Biochemist: A glutamate on one strand of our target, a bacterial DUF2283 domain-containing protein, meets both CDR2 and CDR3 of this nanobody.

The target is: MRVRYDPEADALYIRFREGVIEETDEVSSGVMLDLDVDGNPVGLEILNASQKLGMPPLTVELEIPEIRKQQAL

The starting binder is: QWQLVESGGGLVQAGGSLRLSCTASGFAVSDVNTGWYRQTAGNEREWVAFIRPGGRTFYADSVKGRFTISRDNAKNTVYLQMNSLKPEDTAVYYCAAYDIEEFSQFHWGQGTPVTVSS

Here is the predicted structure of the unmutated complex.
Amino acid sequence: MRVRYDPEADALYIRFREGVIEETDEVSSGVMLDLDVDGNPVGLEILNASQKLGMPPLTVELEIPEIRKQQAL
Amino acid sequence: QWQLVESGGGLVQAGGSLRLSCTASGFAVSDVNTGWYRQTAGNEREWVAFIRPGGRTFYADSVKGRFTISRDNAKNTVYLQMNSLKPEDTAVYYCAAYDIEEFSQFHWGQGTPVTVSS
């Protein structure tokens, strides 16, 4: 999983895995979900990220479960 | 290498129209995401519109229905048609390009100023 924040663009990219982007769903204005041919997520694009997330400066914290993936709460 | 040159900015009355152009070199506009940002006097650079390699377009809510992004692959140029302009559209408009498949950084033009007077 790769994360890029471009401060000049205020754009956040999250690439979940390698894959060819077949289509993009606009979840909301400036929030794009990139999907492969099977409809599985490849990446997430958030434009105007600081406005949408309300958090300048942006901080990324990674929590890795001890055993397996954990559900988001 | 990647270069973007904007043109077409100027002074226009509210309710008027303006067309911006962005000519690219060093890459094909059809291969990457291209689009427009704008920056107001408050040092905000905000997204306006994108066009994807496949030609699908996306717009910020503030411009939807008034602005149209398009491109001419033969001229390697991206356009922003701005209609029904408002004073709050006053900004420096930047052309931008990035290759999301390659996880690239954003590349910018020099900017073209647009002033919408009431």
């Amino acid at each position: 999983m790769r994360v890029r924040y471009d401060p000049e663009a205020d754009a956040l990219y999250i690439r979940f895995r390698e894959g060819v982007i077949e289509e993009t769903d606009e979840v909301s204005s400036g929030v794009m979900l990139d999907l492969d041919v099977d409809g599985n997520p490849v990446g997430l694009e958030i434009l105007n990220a600081s406005q949408k997330l309300g958090m300048p400066p942006l901080t990324v914290e990674l929590e890795i479960p001890e055993i397996r993936k954990q559900q988001a709460l | 290498q990647w270069q973007l040159v904007e043109s077409g900015g100027g002074l226009v009355q509210a309710g008027g129209s303006l067309r911006l152009s962005c000519t690219a070199s060093g890459f094909a506009v059809s291969d990457v995401n291209t689009g427009w940002y704008r920056q107001t006097a408050g040092n905000e650079r905000e997204w306006v519109a994108f066009i994807r390699p496949g030609g699908r377009t996306f717009y910020a809510d503030s411009v939807k229905g008034r602005f149209t992004i398009s491109r001419d692959n033969a001229k390697n140029t991206v356009y922003l048609q701005m209609n029904s302009l408002k004073p709050e559209d006053t900004a420096v408009y930047y052309c931008a390009a990035y290759d999301i498949e390659e996880f690239s950084q954003f590349h910018w033009g020099q900017g073209t100023p647009v002033t919408v007077s009431s």

Structural biologist: That is target E45, numbering each chain sequentially rather than by an antibody scheme. All structures and binding effects here are computed, and none has been tested experimentally.

Biochemist: Gain, loss or no change from R56K with F106Y in the binder?

Structural biologist: A predicted gain, making this the current lead. In CDR2, K56 keeps the hydrogen bond to target T24's backbone and adds salt bridges to E23 and D25. In CDR3, Y106 still rests against target D6, A9 and A11, losing a backbone bond to D6 but hydrogen-bonding to E45. Either mutation could be responsible.

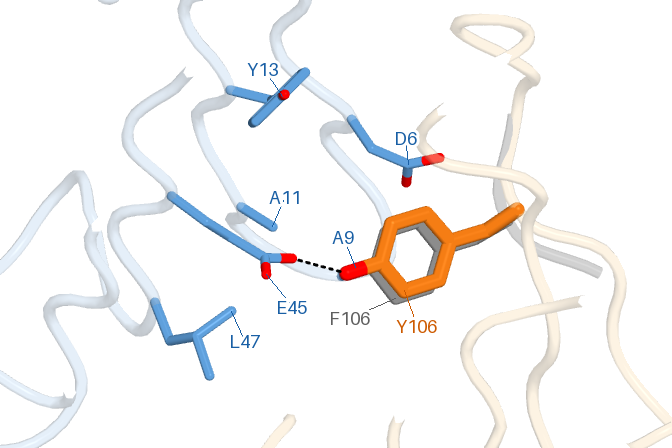
F106Y near target D6, A9, A11 and E45, with the old side chain gray, the new one orange and target residues blue. These views use one predicted model apiece and draw its polar contacts as dashes; some don't hold up in repeat predictions, and the text doesn't count them.

Biochemist: Is the binder worse than the current lead after I100L and F103L?

Structural biologist: No, it is predicted to bind about the same, so the lead stays. In CDR3, L100 preserves isoleucine's contacts with target Y13, I21 and R15. L103 gives up packing against target V3 and R4 but holds R2, Y13 and R15, which may suffice.

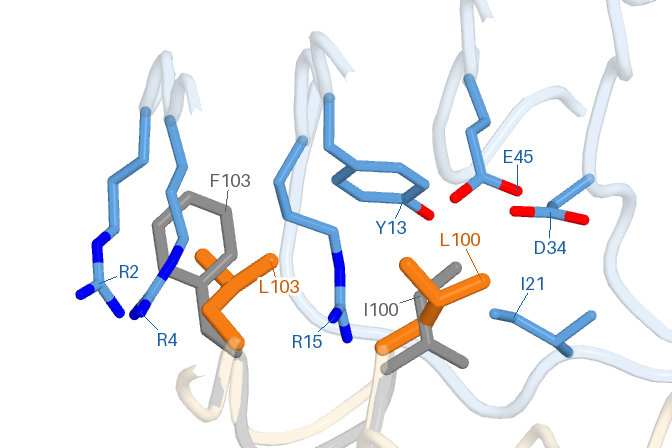
I100L and F103L near target R2, Y13, R15 and I21.

Biochemist: Is binding gained or reduced with R52E and F58H?

Structural biologist: Reduced, in the model. Reversing the charge at binder position 52 removes salt bridges to target D34 and E45. H58 keeps target M32 but trades packing against T24 and E26 for a hydrogen bond to E26. The lost bridges are a likely cause, though both CDR2 mutations may contribute.

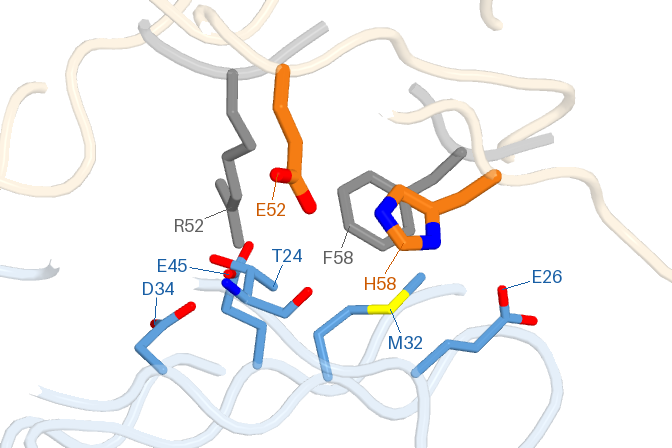
R52E and F58H among target T24, E26, M32, D34 and E45.

Biochemist: Gain, loss or no change from R52K and F103E?

Structural biologist: No predicted change. K52 retains the bridges to target D34 and E45, suggesting that either positive side chain serves. E103 replaces some aromatic packing with salt bridges to target R2 and R15, perhaps an even exchange.

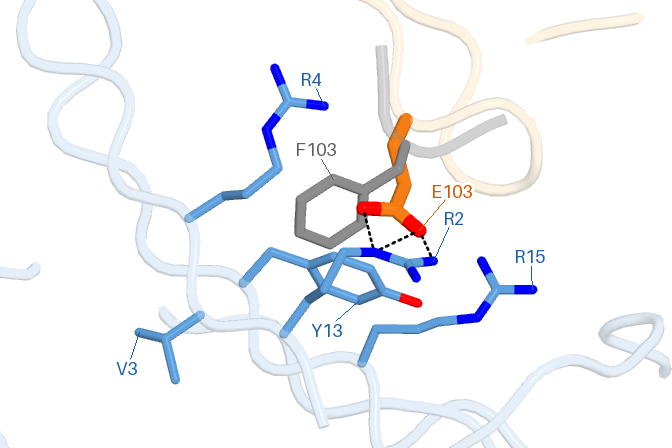
F103E beside target R2, R4, Y13 and R15.

Biochemist: Does F103Y make a worse binder than the current lead?

Structural biologist: No, computed binding is similar. Tyrosine stays against target Y13 and R15 and leaves R2, V3 and R4. A new hydrogen bond to target D34 may compensate.

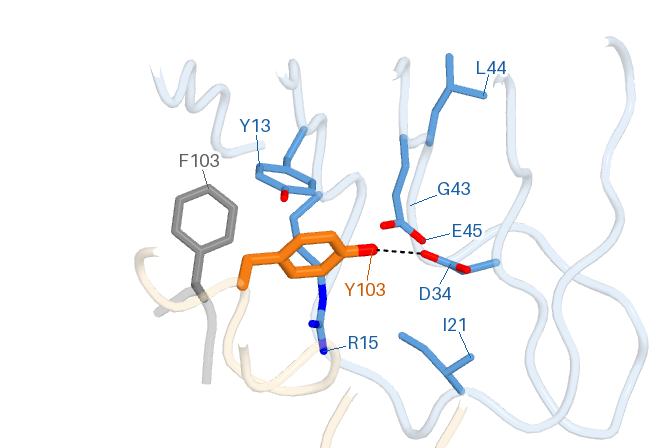
F103Y with target Y13, R15 and D34.

Biochemist: Is binding gained or reduced with Q105E and Y106F?

Structural biologist: Neither, by prediction. Binder residue 105 only grazes target R4 in either form. F106 loses the hydrogen bond to target E45 but keeps D6, A9 and A11 and adds Y13, so the hydroxyl looks dispensable.

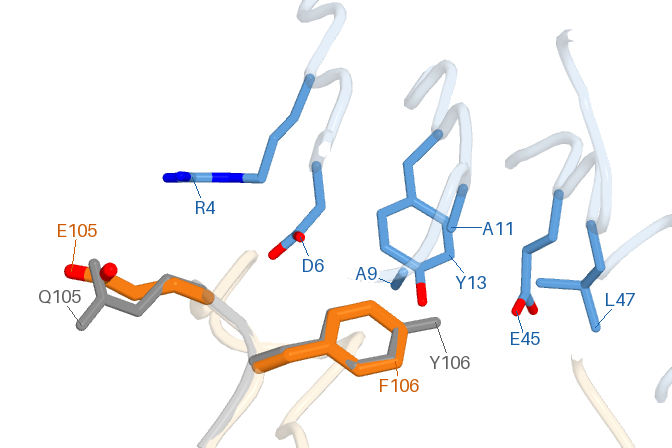
Q105E and Y106F near target R4, D6, A9, A11 and E45.

Biochemist: Gain, loss or no change from F103L alone?

Structural biologist: No change is expected. Leucine packs against target R2 and Y13 and keeps the backbone bond to R4, while binder S104 adds another to that residue. Phenylalanine's broader coverage seems unnecessary.

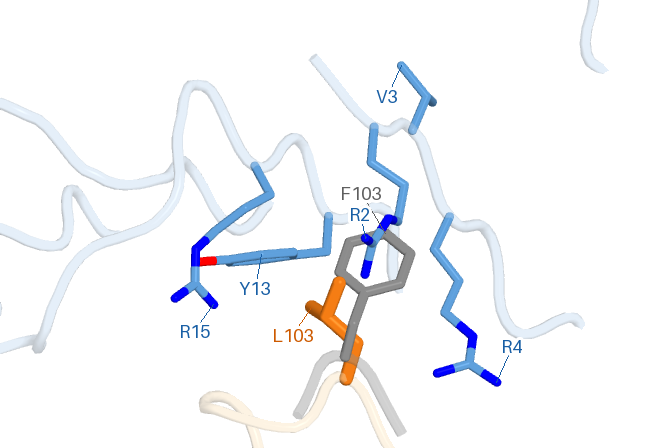
F103L beside target R2, R4 and Y13.

Biochemist: Is the design with F103Y and Y106H worse than the current lead?

Structural biologist: No, it is modelled as about equal. Y103 shifts from target R2 and V3 toward I21, G43 and E45, hydrogen-bonding to D34 and L44's backbone. H106 loses target A11 and E45 but bonds to D6. Binder I100 also loses its hold on target Y13 and R15, so gains and losses may cancel.

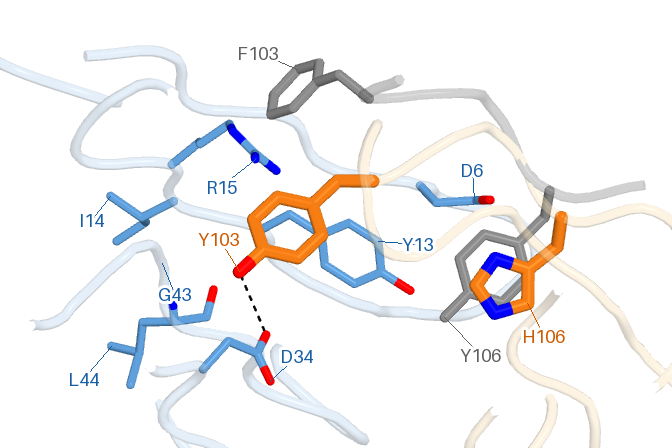
F103Y and Y106H among target D6, Y13, D34 and L44.

Biochemist: Is binding gained or reduced with F58D?

Structural biologist: Predicted binding is reduced. Phenylalanine lies across target T24, E26 and M32. Aspartate keeps only the M32 packing and brings a negative charge close to E26, while binder K56 loses its bridge to target E23. Repulsion and lost surface probably both matter.

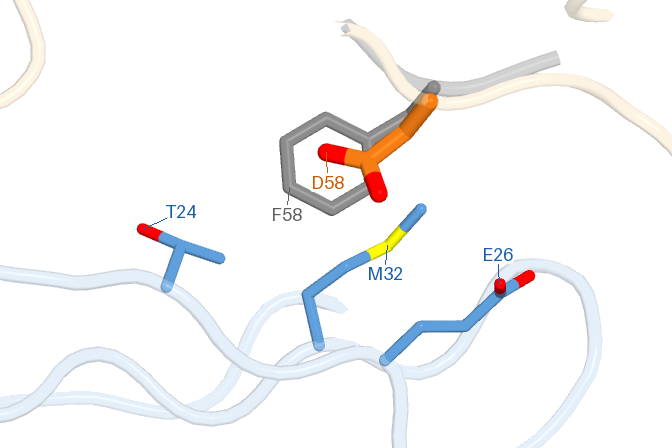
F58D facing target T24, E26 and M32.

Biochemist: Gain, loss or no change from F103D and Y106M?

Structural biologist: A computed loss. D103 forms salt bridges to target R2 and R4 but sheds the ring's packing, including against Y13. M106 merely brushes target D6 and A9, losing A11 and E45. A flexible chain may fit there less well than a ring, but this design cannot separate the mutations.

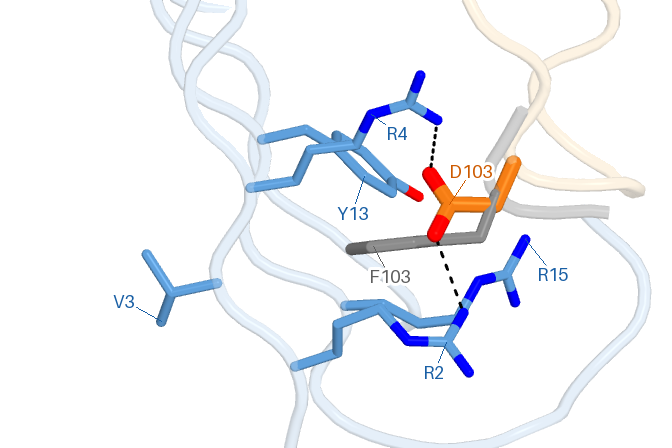
F103D near target R2, R4 and Y13.

Biochemist: Is the binder worse than the current lead after G54H?

Structural biologist: No, it is predicted to bind better and becomes the current lead, carrying K56 and Y106 along. Glycine makes no lasting contact from this CDR2 position. Histidine lies along target I21, E22, E23 and T24 and hydrogen-bonds to T24, which loses its bond to binder R52. The added surface plausibly explains the gain.

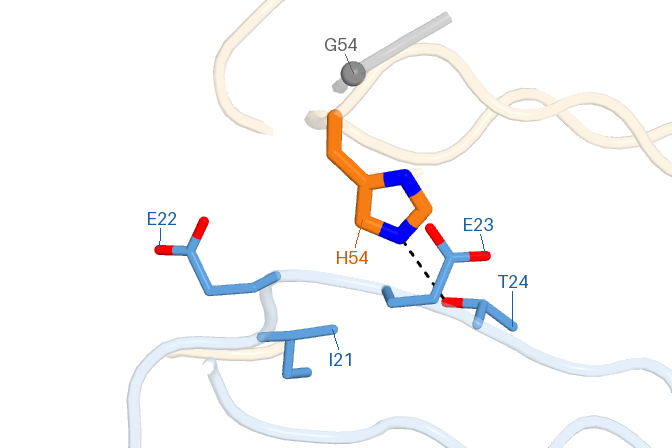
G54H alongside target I21, E22, E23 and T24.

Biochemist: Is binding gained or reduced with R52L?

Structural biologist: Reduced, by prediction. Leucine touches target T24 but cannot pair with D34 and E45 as arginine does, and binder H54 slips off target I21 and E22. This single mutation supports a need for positive charge here.

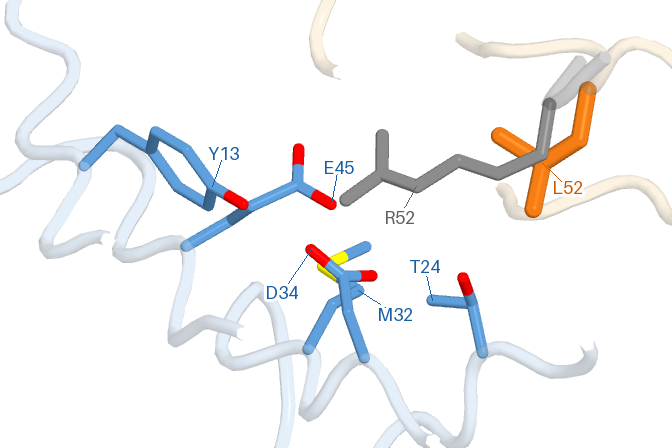
R52L near target T24, D34 and E45.

Biochemist: Gain, loss or no change from K56Q and F103W?

Structural biologist: No change in modelled binding. Q56 loses the bridge to target E23 but retains the bond to T24's backbone, and W103 reproduces phenylalanine's contacts. Charge at binder position 56 appears optional, at least in this pairing.

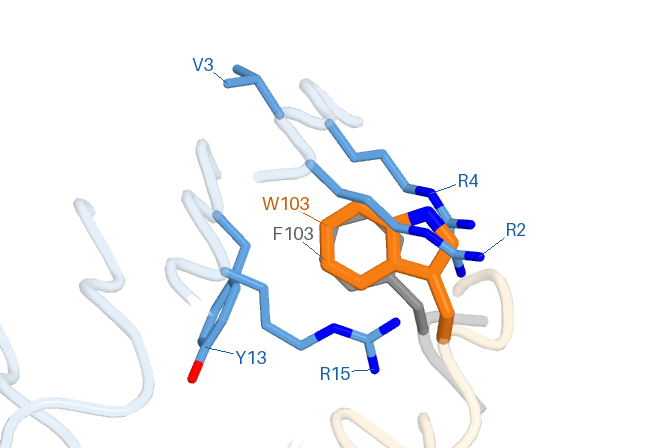
F103W with target R2, V3, R4, Y13 and R15.

Biochemist: Does H54I leave the binder worse than the current lead?

Structural biologist: Yes, it is expected to bind worse. Isoleucine touches target E22 and E23 but loses I21 and T24, including the hydrogen bond. Binder R52 regains target T24, apparently without making up for histidine's flat, polar ring.

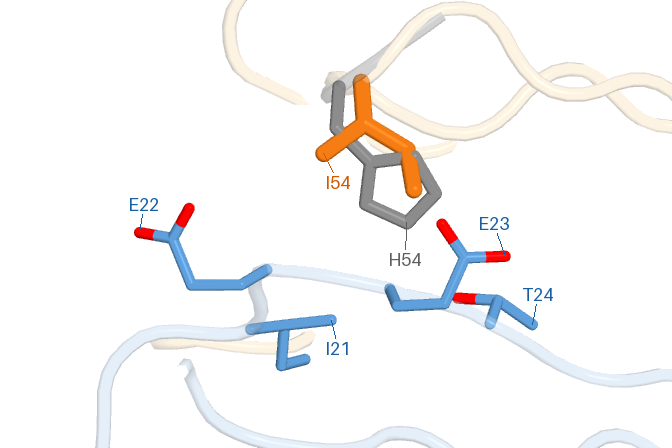
H54I alongside target I21, E22, E23 and T24.

Biochemist: Is binding gained or reduced with I100W and E101G?

Structural biologist: Neither; the prediction is unchanged. Both CDR3 positions lose backbone bonds to target R15. Tryptophan leaves target I21 for R4, Y13 and E45 and hydrogen-bonds to E45, possibly offsetting those losses.

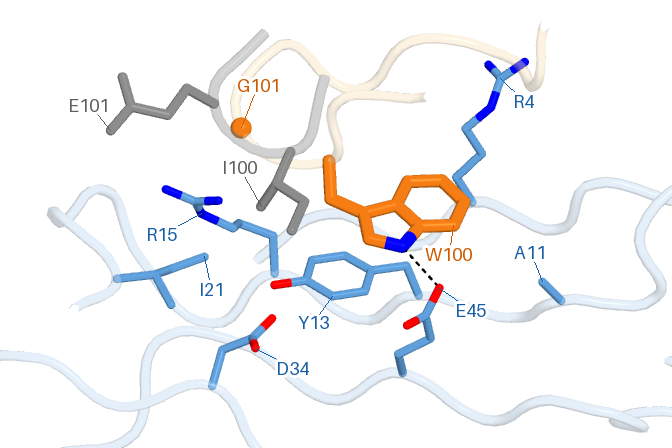
I100W and E101G among target R4, Y13, R15, I21 and E45.

Biochemist: Gain, loss or no change from F103L with Y106F?

Structural biologist: A predicted gain, giving a new current lead. L103 nestles against target R2, R4 and Y13, releasing V3 and R15, and the backbone bond to R4 passes to binder S104. F106 keeps target D6, A9 and A11 but loses E45. Neither mutation helps in earlier designs, and the contacts don't clearly explain this gain.

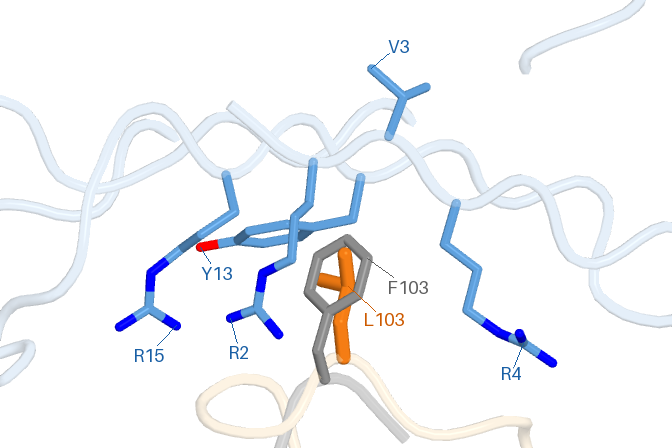
F103L with target R2, V3, R4, Y13 and R15.

Biochemist: Is the binder worse than the current lead after I100F and F106L?

Structural biologist: Yes, it is predicted to bind far worse. F100 reaches target D34, G43 and E45 but loses the backbone bond to R15. L106 keeps its backbone bond to target D6 while losing the packing against D6, A9 and A11, and binder Y37 loses its bond to A9. The missing ring may be costly, though neither mutation is isolated.

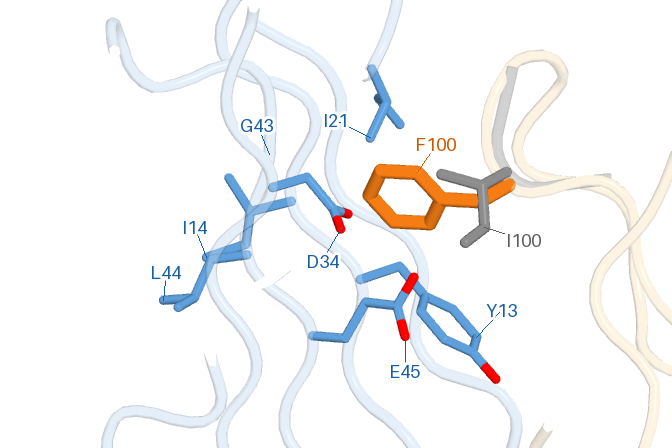
I100F among target Y13, I21, D34, G43 and E45.

Biochemist: Which design ranks best overall?

Structural biologist: The one carrying G54H, R56K and F103L, with position 106 back at phenylalanine. It is predicted to bind far better than the start, with moderate confidence in the interface.

Its sequence is: QWQLVESGGGLVQAGGSLRLSCTASGFAVSDVNTGWYRQTAGNEREWVAFIRPHGKTFYADSVKGRFTISRDNAKNTVYLQMNSLKPEDTAVYYCAAYDIEELSQFHWGQGTPVTVSS

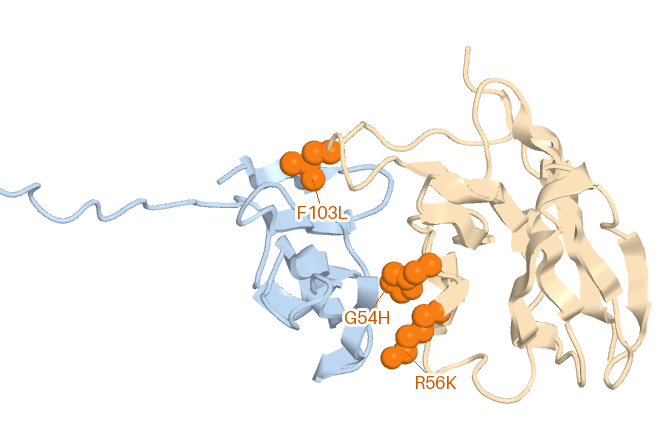
The final complex, with the target pale blue, the binder pale orange and side chains that differ from the start as orange spheres.

Biochemist: So what does this target want from a binder?

Structural biologist: In CDR2, the predictions favor a positive charge at 52 for target D34 and E45, histidine at 54 along target I21 to T24, and phenylalanine at 58 over target T24, E26 and M32. Long polar side chains at binder position 56 reach target T24's backbone.

In CDR3, they favor a ring at 106 against target D6 and A9, although that evidence comes from paired mutations. Binder position 103 accepts varied side chains, and all the tolerated ones touch target Y13. Position 100 accommodates isoleucine, leucine or tryptophan in the combinations tried. The binder's framework residues Y37, W47 and W108 also line the interface but are never varied.

The predictions argue against removing the positive charge at binder position 52, putting isoleucine or glycine at 54, placing an acid at 58 and, less certainly, replacing the ring at 106 with an aliphatic chain.